The starting design is a 69-residue helical minibinder against a phage ABA sandwich domain-containing protein from Bacteroidales. It rests its second and third helices, and the loop between them, on the target's strands and neighboring loops. All structures here are models of the complex, and the binding outcomes are predicted from them rather than measured.

Target: MNEDYVSFEVAKLLKEKGFDWPCQAFYNANGILVASPVHTVNDELEDSDIACPTLYMAQKWLRSKGYHVEVVYMANDLWRYDILTIPRHDCVWISETKPSDYMSYEYALNAGILEALKLI

Starting design: MTAEEEIAAFRRVFAQIKNVDADVAFVLDEFAHLVRRYLSVGKSPETEKVLAEQLRKRRERLEELRDQQ

Computed backbone of the complex, before any changes:
């Protein structure tokens, strides 16, 4: 996974959930991340191609849907995430701290985005 | 049990811990995060359920660690 972009699994679910913001990259039919020379949206891509936002853009898009994915730095250099609602500030999900999945901020964020998408 | 009751229960189990090794320290860090979240979030039934469940898991883990000492 390129650490600046969402994973293929997350990009697929974003498309399914109606993600329509312009991106500078996409996953092709083989799941390979390809830079786009122009901004692309899912509606303008071939059916087998999936728009791929950065982690930042996906997190921002989720805030527009009322969900904040917050990554938390924990002991032993591990990371985790919580999912909060906007504007009510409810806590609707708390991840476990997992060494193999959450070795970095970016991995935890990608996992949190995936989980938040299931709430939509 | 409510999240507040689970917090109190965790503290009682911790009073029985004889030795704060790496495993106990890890559970304490997770507990501290859950308490900070509890104090900052809304009081919806959904939030209460999430926090109570997560606090219960850490209380049960601490009990296991206590029993291994």
């Amino acid at each position: 996974m390129n650490e600046d972009y969402v994973s293929f699994e997350v990009a697929k679910l974003l498309k399914e959930k109606g993600f329509d913001w312009p991106c500078q990259a996409f996953y092709n039919a083989n799941g390979i991340l390809v830079a786009s020379p122009v901004h692309t949206v899912n509606d303008e891509l071939e059916d087998s191609d999936i728009a791929c936002p950065t982690l930042y853009m996906a997190q921002k898009w989720l805030r527009s849907k009322g969900y904040h994915v917050e990554v938390v730095y924990m002991a032993n250099d591990l990371w985790r995430y919580d999912i909060l609602t906007i504007p009510r500030h409810d806590c609707v999900w708390i991840s476990e701290t997992k060494p193999s999945d959450y070795m970095s901020y970016e991995y935890a964020l990608n996992a949190g985005i995936l989980e938040a998408l299931k709430l939509i | 049990m409510t999240a507040e009751e689970e917090i109190a229960a965790f503290r009682r189990v911790f009073a029985q811990i004889k030795n704060v090794d790496a495993d106990v320290a890890f559970v304490l860090d997770e507990f501290a995060h859950l308490v900070r979240r509890y104090l900052s979030v809304g009081k919806s039934p959904e939030t209460e359920k999430v926090l109570a469940e997560q606090l219960r898991k850490r209380r049960e883990r601490l009990e296991e660690l206590r029993d291994q000492q």

Below, residues numbered 70 and above are the target's, and lower numbers are the binder's. On helix 2, His33 lies against Val72, Met74 and Arg80 and hydrogen-bonds to Asp82, while Arg37 forms salt bridges with Glu70 and Asp82. The loop meets His89, Asp90 and Cys91, and helix 3 runs along Cys91 to Ile94.

Trial 1 makes Glu46→Val and Thr47→Ser in helix 3. The predicted affinity exceeds that of the starting design, and both mutations are carried forward. Glu46 only grazes target Cys91, whereas Val46 packs against Val92, plausibly a better match for that nonpolar side chain. Ser47 keeps threonine's hydrogen bond to the Cys91 backbone but gives up its packing there.

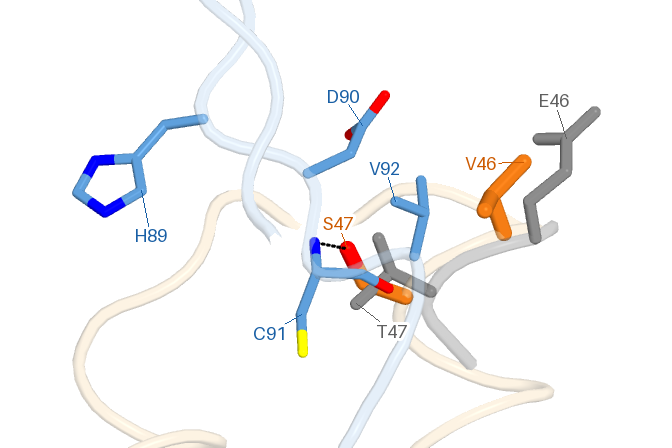
Thr47→Ser and Glu46→Val near target His89, Asp90, Cys91 and Val92, with old side chains gray, new ones orange and target residues blue. Each close-up shows one of several predicted models, with close polar atoms joined by dashes; the text counts only contacts that most of the models share.

Trial 2 tries Val46→Thr and Arg58→Ile in helix 3. The variant ranks about level with the best design so far for predicted binding and is not kept. Threonine, shaped like valine, still sits against Val92. Ile58 removes a positive charge near target Arg80 but finds no lasting contact.

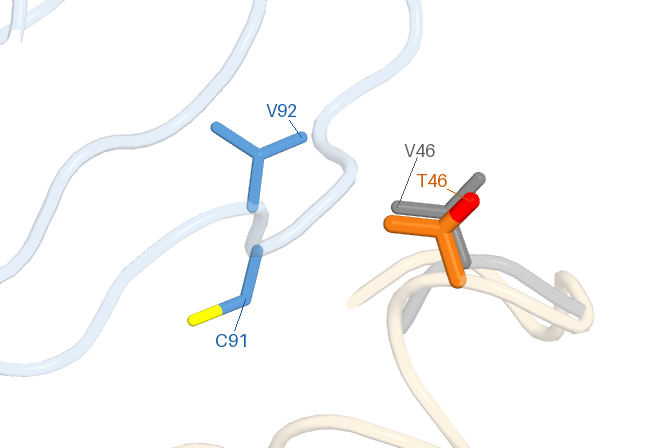
Val46→Thr beside target Cys91 and Val92.

In trial 3, Phe26→Asn and His33→Phe in helix 2 are predicted to weaken binding greatly. The model no longer places the binder with confidence. Asparagine lacks the ring that lay against target Leu78, and phenylalanine cannot supply histidine's hydrogen bond to Asp82, so either loss may contribute.

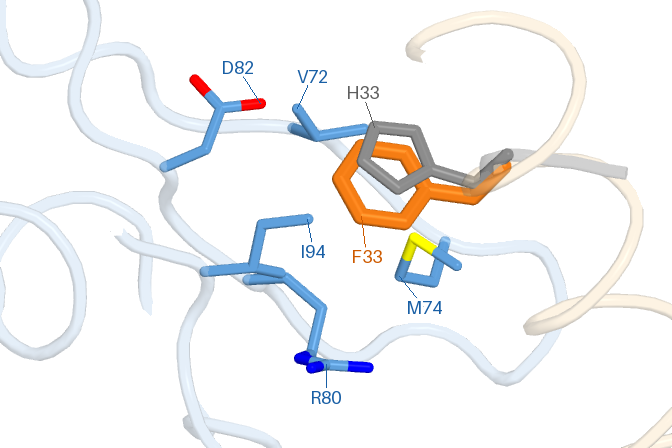
His33→Phe among target Val72, Met74, Arg80 and Asp82.

Trial 4 pairs Glu30→Met in helix 2 with Val46→Phe in helix 3. The expected affinity falls far below that of the best design so far, and no reliable pose emerges. Glu30 only brushes Met74, Arg80 and Thr97, but methionine removes a negative charge near that arginine. Phenylalanine may also be too bulky beside Val92, where valine and threonine both fit.

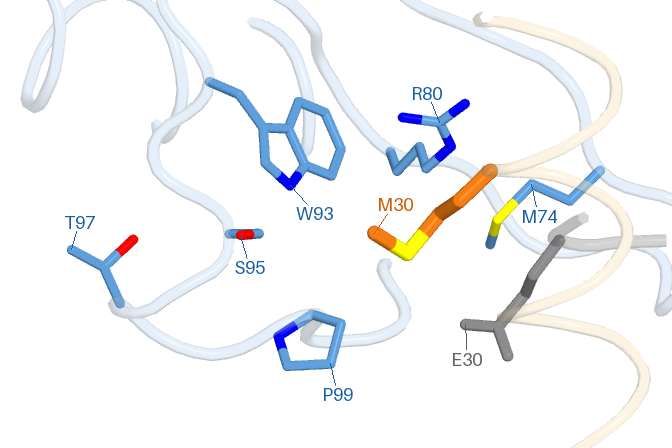
Glu30→Met near target Met74, Arg80 and Thr97.

Trial 5 combines His33→Phe with Leu34→Ile. Against the best design so far, it ranks far lower for predicted binding, with an uncertain pose. Position 33 again loses its hydrogen-bonding group, and branching close to the backbone at 34 may disturb leucine's fit against target Ile94.

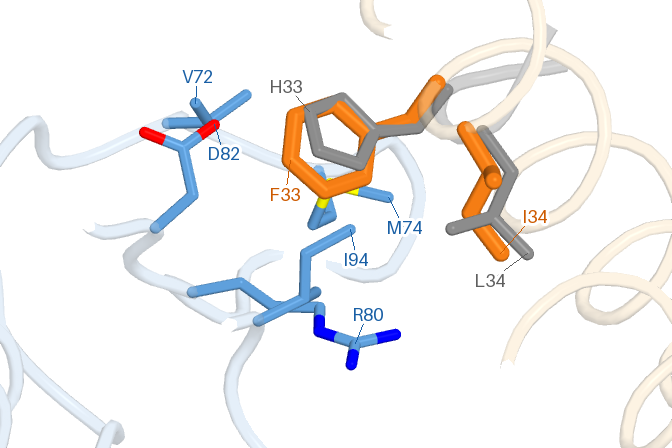
His33→Phe and Leu34→Ile near target Met74, Asp82 and Ile94.

In trial 6, His33→Phe and Arg37→Leu, a turn apart on helix 2, sharply weaken modeled binding. The binder finds no dependable placement. Neither new side chain can bond to target Asp82, and leucine cannot pair with Glu70, which would leave these acids facing a nonpolar surface.

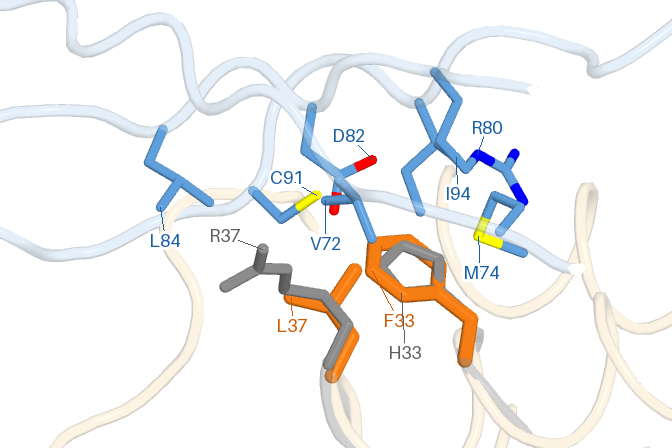
Arg37→Leu and His33→Phe, laid onto the earlier design's pose, near target Arg80, Asp82, Leu84 and Cys91.

Trial 7 makes Phe26→Ser and Arg37→Asp. The predicted affinity trails that of the best design so far by a wide margin, and the pose is unresolved. Aspartate would probably repel Glu70 and Asp82, which arginine attracts, while serine offers Leu78 little to pack against.

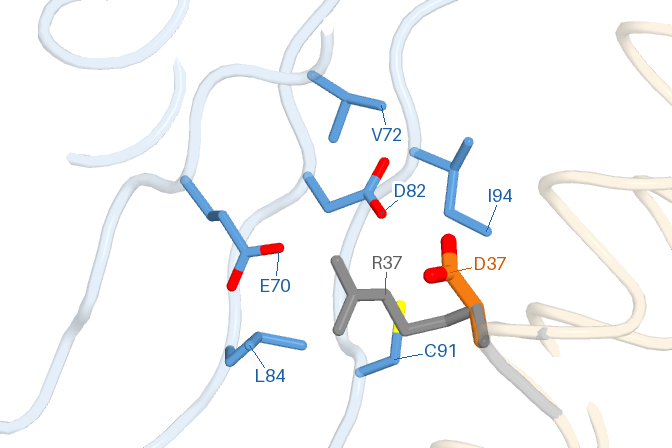
Arg37→Asp, laid onto the earlier design's pose, near target Glu70, Asp82 and Leu84.

Trial 8 tries Asp29→Glu in helix 2 and Val41→Ala in the loop. Predicted binding ranks below that of the best design so far. The longer Glu29 keeps the hydrogen bond to the Ala75 backbone and also reaches Met74, while position 41 only skims His89 and Cys91 either way. Elsewhere, Glu30 gains contact with Arg80 and Ser40 with His89, but Phe26 leaves Leu78 and His33 leaves Met74. That lost packing may outweigh the gains.

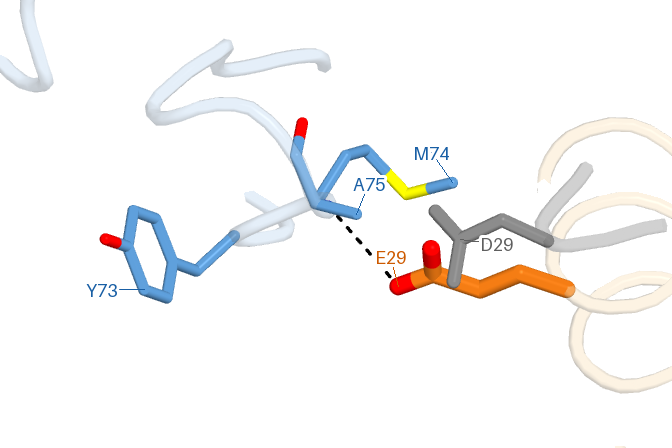
Asp29→Glu beside target Tyr73, Met74 and Ala75.

In trial 9, Glu30→Ser in helix 2 and Lys57→His in helix 3 are expected to weaken binding. Ser30 hydrogen-bonds to Arg80 and His57 to Glu96, where the old residues scarcely touched, so the contacts do not explain the result. One possibility is that each mutation sacrifices a charge complementary to its target neighbor.

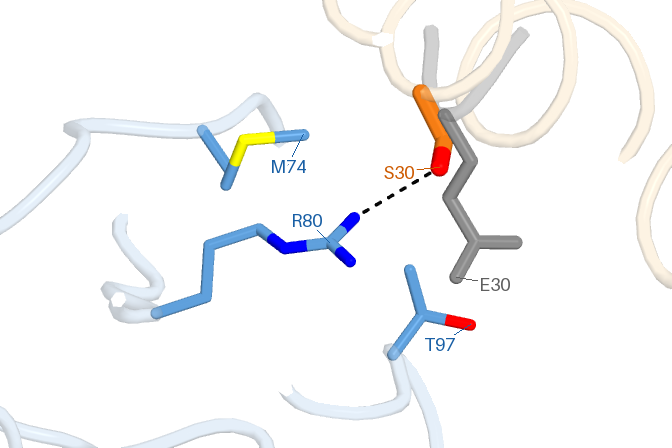
Glu30→Ser near target Met74, Arg80 and Thr97.

Trial 10 introduces His33→Leu and Ser47→Leu. The computed affinity lies far below that of the best design so far, with no trustworthy pose. Leucine's side chain can replace neither the hydrogen bond from His33 to Asp82 nor the one from Ser47 to the Cys91 backbone, and it may crowd the latter site.

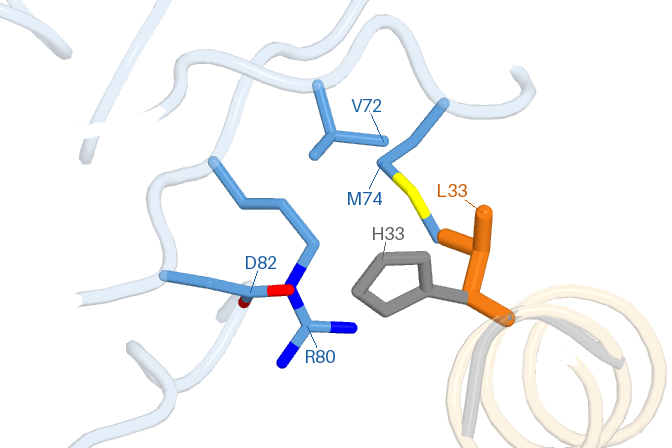
His33→Leu, laid onto the earlier design's pose, among target Val72, Met74, Arg80 and Asp82.

Trial 11 makes Leu34→Arg and Gln54→Asp, one on each contacting helix. The variant ranks far behind the best design so far in predicted binding and has no settled placement. Both original residues pack against target Ile94. Surrounding it with charges is probably costly, and Asp54 would also lie near the acidic Glu96.

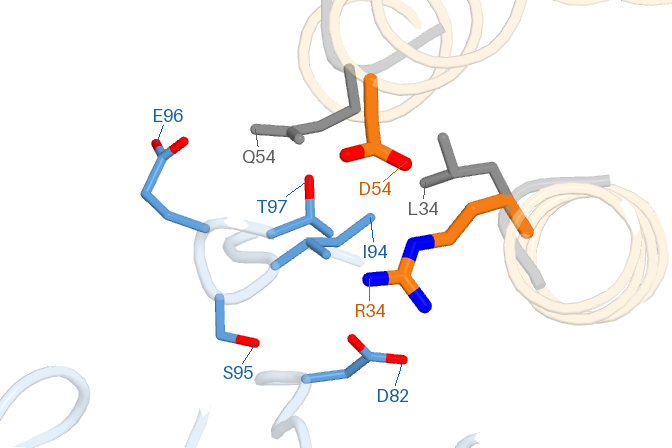
Leu34→Arg and Gln54→Asp near target Asp82, Ile94 and Glu96.

In trial 12, Asp29→Asn and Lys57→Glu are predicted to weaken binding severely. Asn29 shifts its packing and backbone hydrogen bond from Ala75 to Met74. Glu57 puts a negative charge close to target Glu96, so repulsion is a likely contributor.

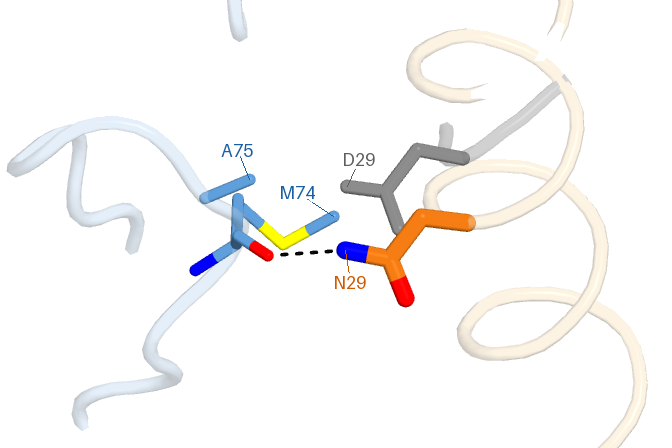
Asp29→Asn beside target Met74 and Ala75.

Trial 13 tries Gln54→Lys and Arg58→Ala in helix 3. The predicted affinity surpasses that of the best design so far, and both are carried forward. Lys54 still packs on Ile94, and adds a hydrogen bond to its backbone and a salt bridge with Glu96. Ala58 makes no steady contact but removes the positive charge near Arg80. Removing that charge brought no net gain in trial 2, which suggests lysine matters more.

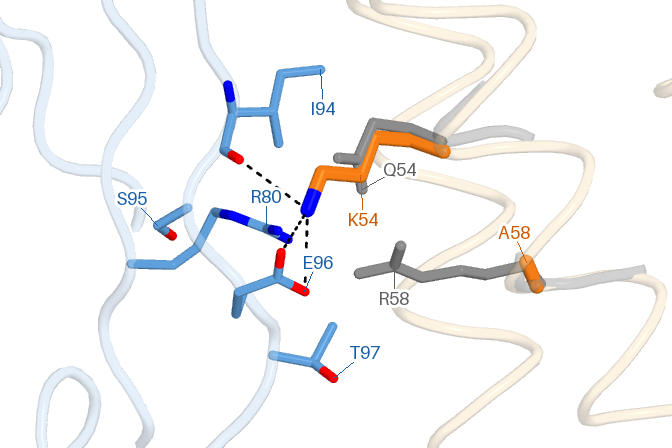
Gln54→Lys and Arg58→Ala near target Arg80, Ile94 and Glu96.

Trial 14 restores two starting residues through Ser47→Thr and Lys54→Gln. It ranks lower for predicted binding than the best design so far. Thr47 holds the bond to the Cys91 backbone, but Gln54 loses lysine's polar contacts, and Leu51 slips off Ile94. This supports a role for Lys54 without isolating it.

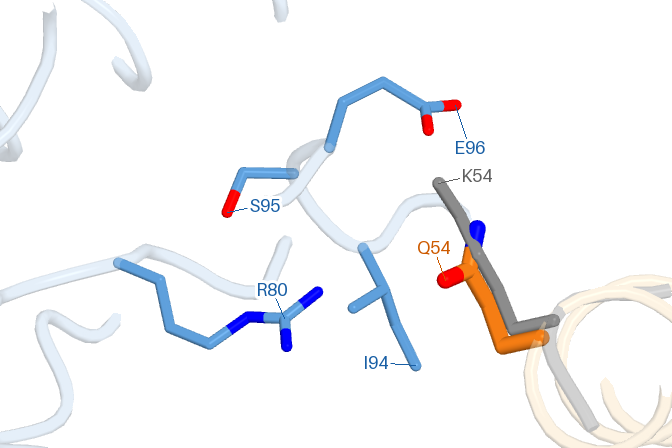
Lys54→Gln near target Ile94, Ser95 and Glu96.

In trial 15, Arg37→Phe and Val41→Ala greatly weaken the expected binding. The pose becomes uncertain. Since Val41 has only glancing contacts, the likelier cause is a rigid, uncharged ring replacing the salt bridges to Glu70 and Asp82.

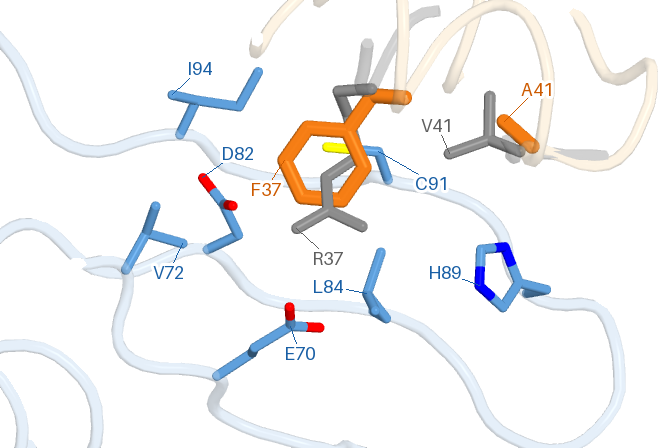
Arg37→Phe and Val41→Ala near target Glu70, Asp82, His89 and Cys91.

Trial 16 pairs Arg37→Ile with Gly42→Val in the loop. The modeled affinity trails that of the best design so far. Ile37 packs on Cys91 and Ile94 but forms no salt bridges, and Phe26, His33 and Leu51 each lose some packing. Neighboring Arg36 takes over the pairing with Glu70, while Val42 lies against His89 and Asp90 and makes a backbone hydrogen bond to His89. These gains may explain why the drop is smaller than with other replacements of Arg37.

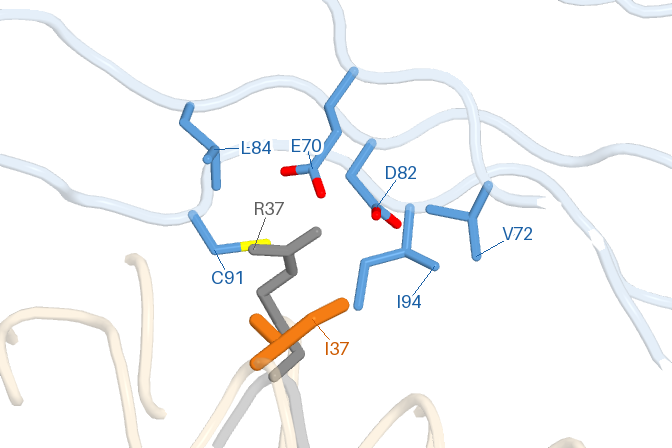
Arg37→Ile near target Glu70, Asp82, Cys91 and Ile94.

Trial 17 makes Gly42→Pro in the loop and Leu51→Val in helix 3. The variant ranks above the best design so far for predicted binding, and both mutations are kept. Where glycine hardly touched His89, proline packs against His89 and Asp90 and may stiffen the loop. Ser40 gains a backbone hydrogen bond to His89, and Ser47 bonds to Asp90. Val51 largely withdraws from Ile94, so the loop seems the likelier source of the gain.

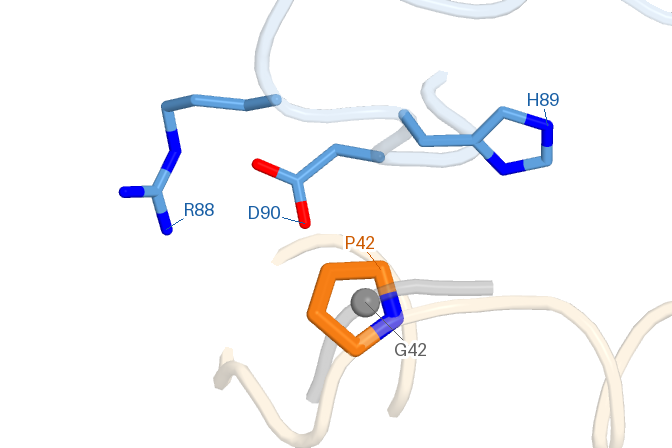
Gly42→Pro beside target Arg88, His89 and Asp90.

The best design overall comes from trial 17 and carries Gly42→Pro, Glu46→Val, Thr47→Ser, Leu51→Val, Gln54→Lys and Arg58→Ala. Its modeled interface is confident, and it is predicted to bind far better than the starting design.

Final design: MTAEEEIAAFRRVFAQIKNVDADVAFVLDEFAHLVRRYLSVPKSPVSEKVVAEKLRKARERLEELRDQQ

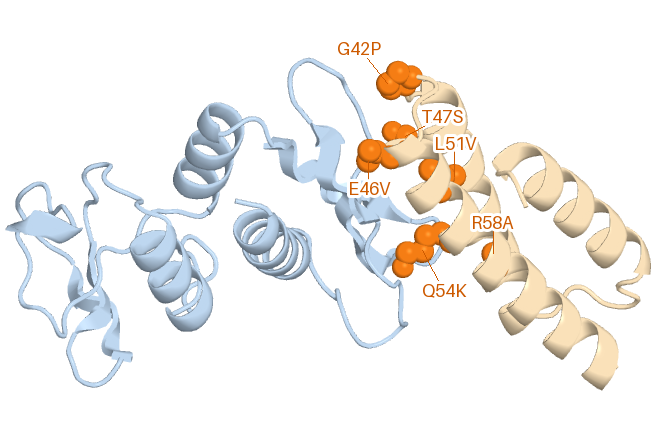
The whole final complex, with the target pale blue, the binder pale orange and side chains that differ from the start as orange spheres.

Because the mutations came in pairs, the role of each position remains an inference. The predictions favor a polar center on helix 2, with His33 bonding to target Asp82 and Arg37 pairing with Glu70 and Asp82. Every variant replacing either fares worse. They also favor complementary charges nearby: Glu30 opposite Arg80, and Lys54 and Lys57 opposite Glu96, all salt-bridged in the final model.

Around these, the favored design has an aromatic Phe26, now against Asn76, Thr97 and Pro99, and Asp29 at the Ala75 backbone. Leu34 and Val50 cover Ile94, and a compact valine or threonine at 46 meets Val92. A small hydroxyl side chain at 47 and proline at 42 suit the target's His89 to Cys91 stretch. The predictions argue against nonpolar residues at 33 or 37, acids at 37, 54 or 57, a charge at 34, and bulky side chains at 46 or 47.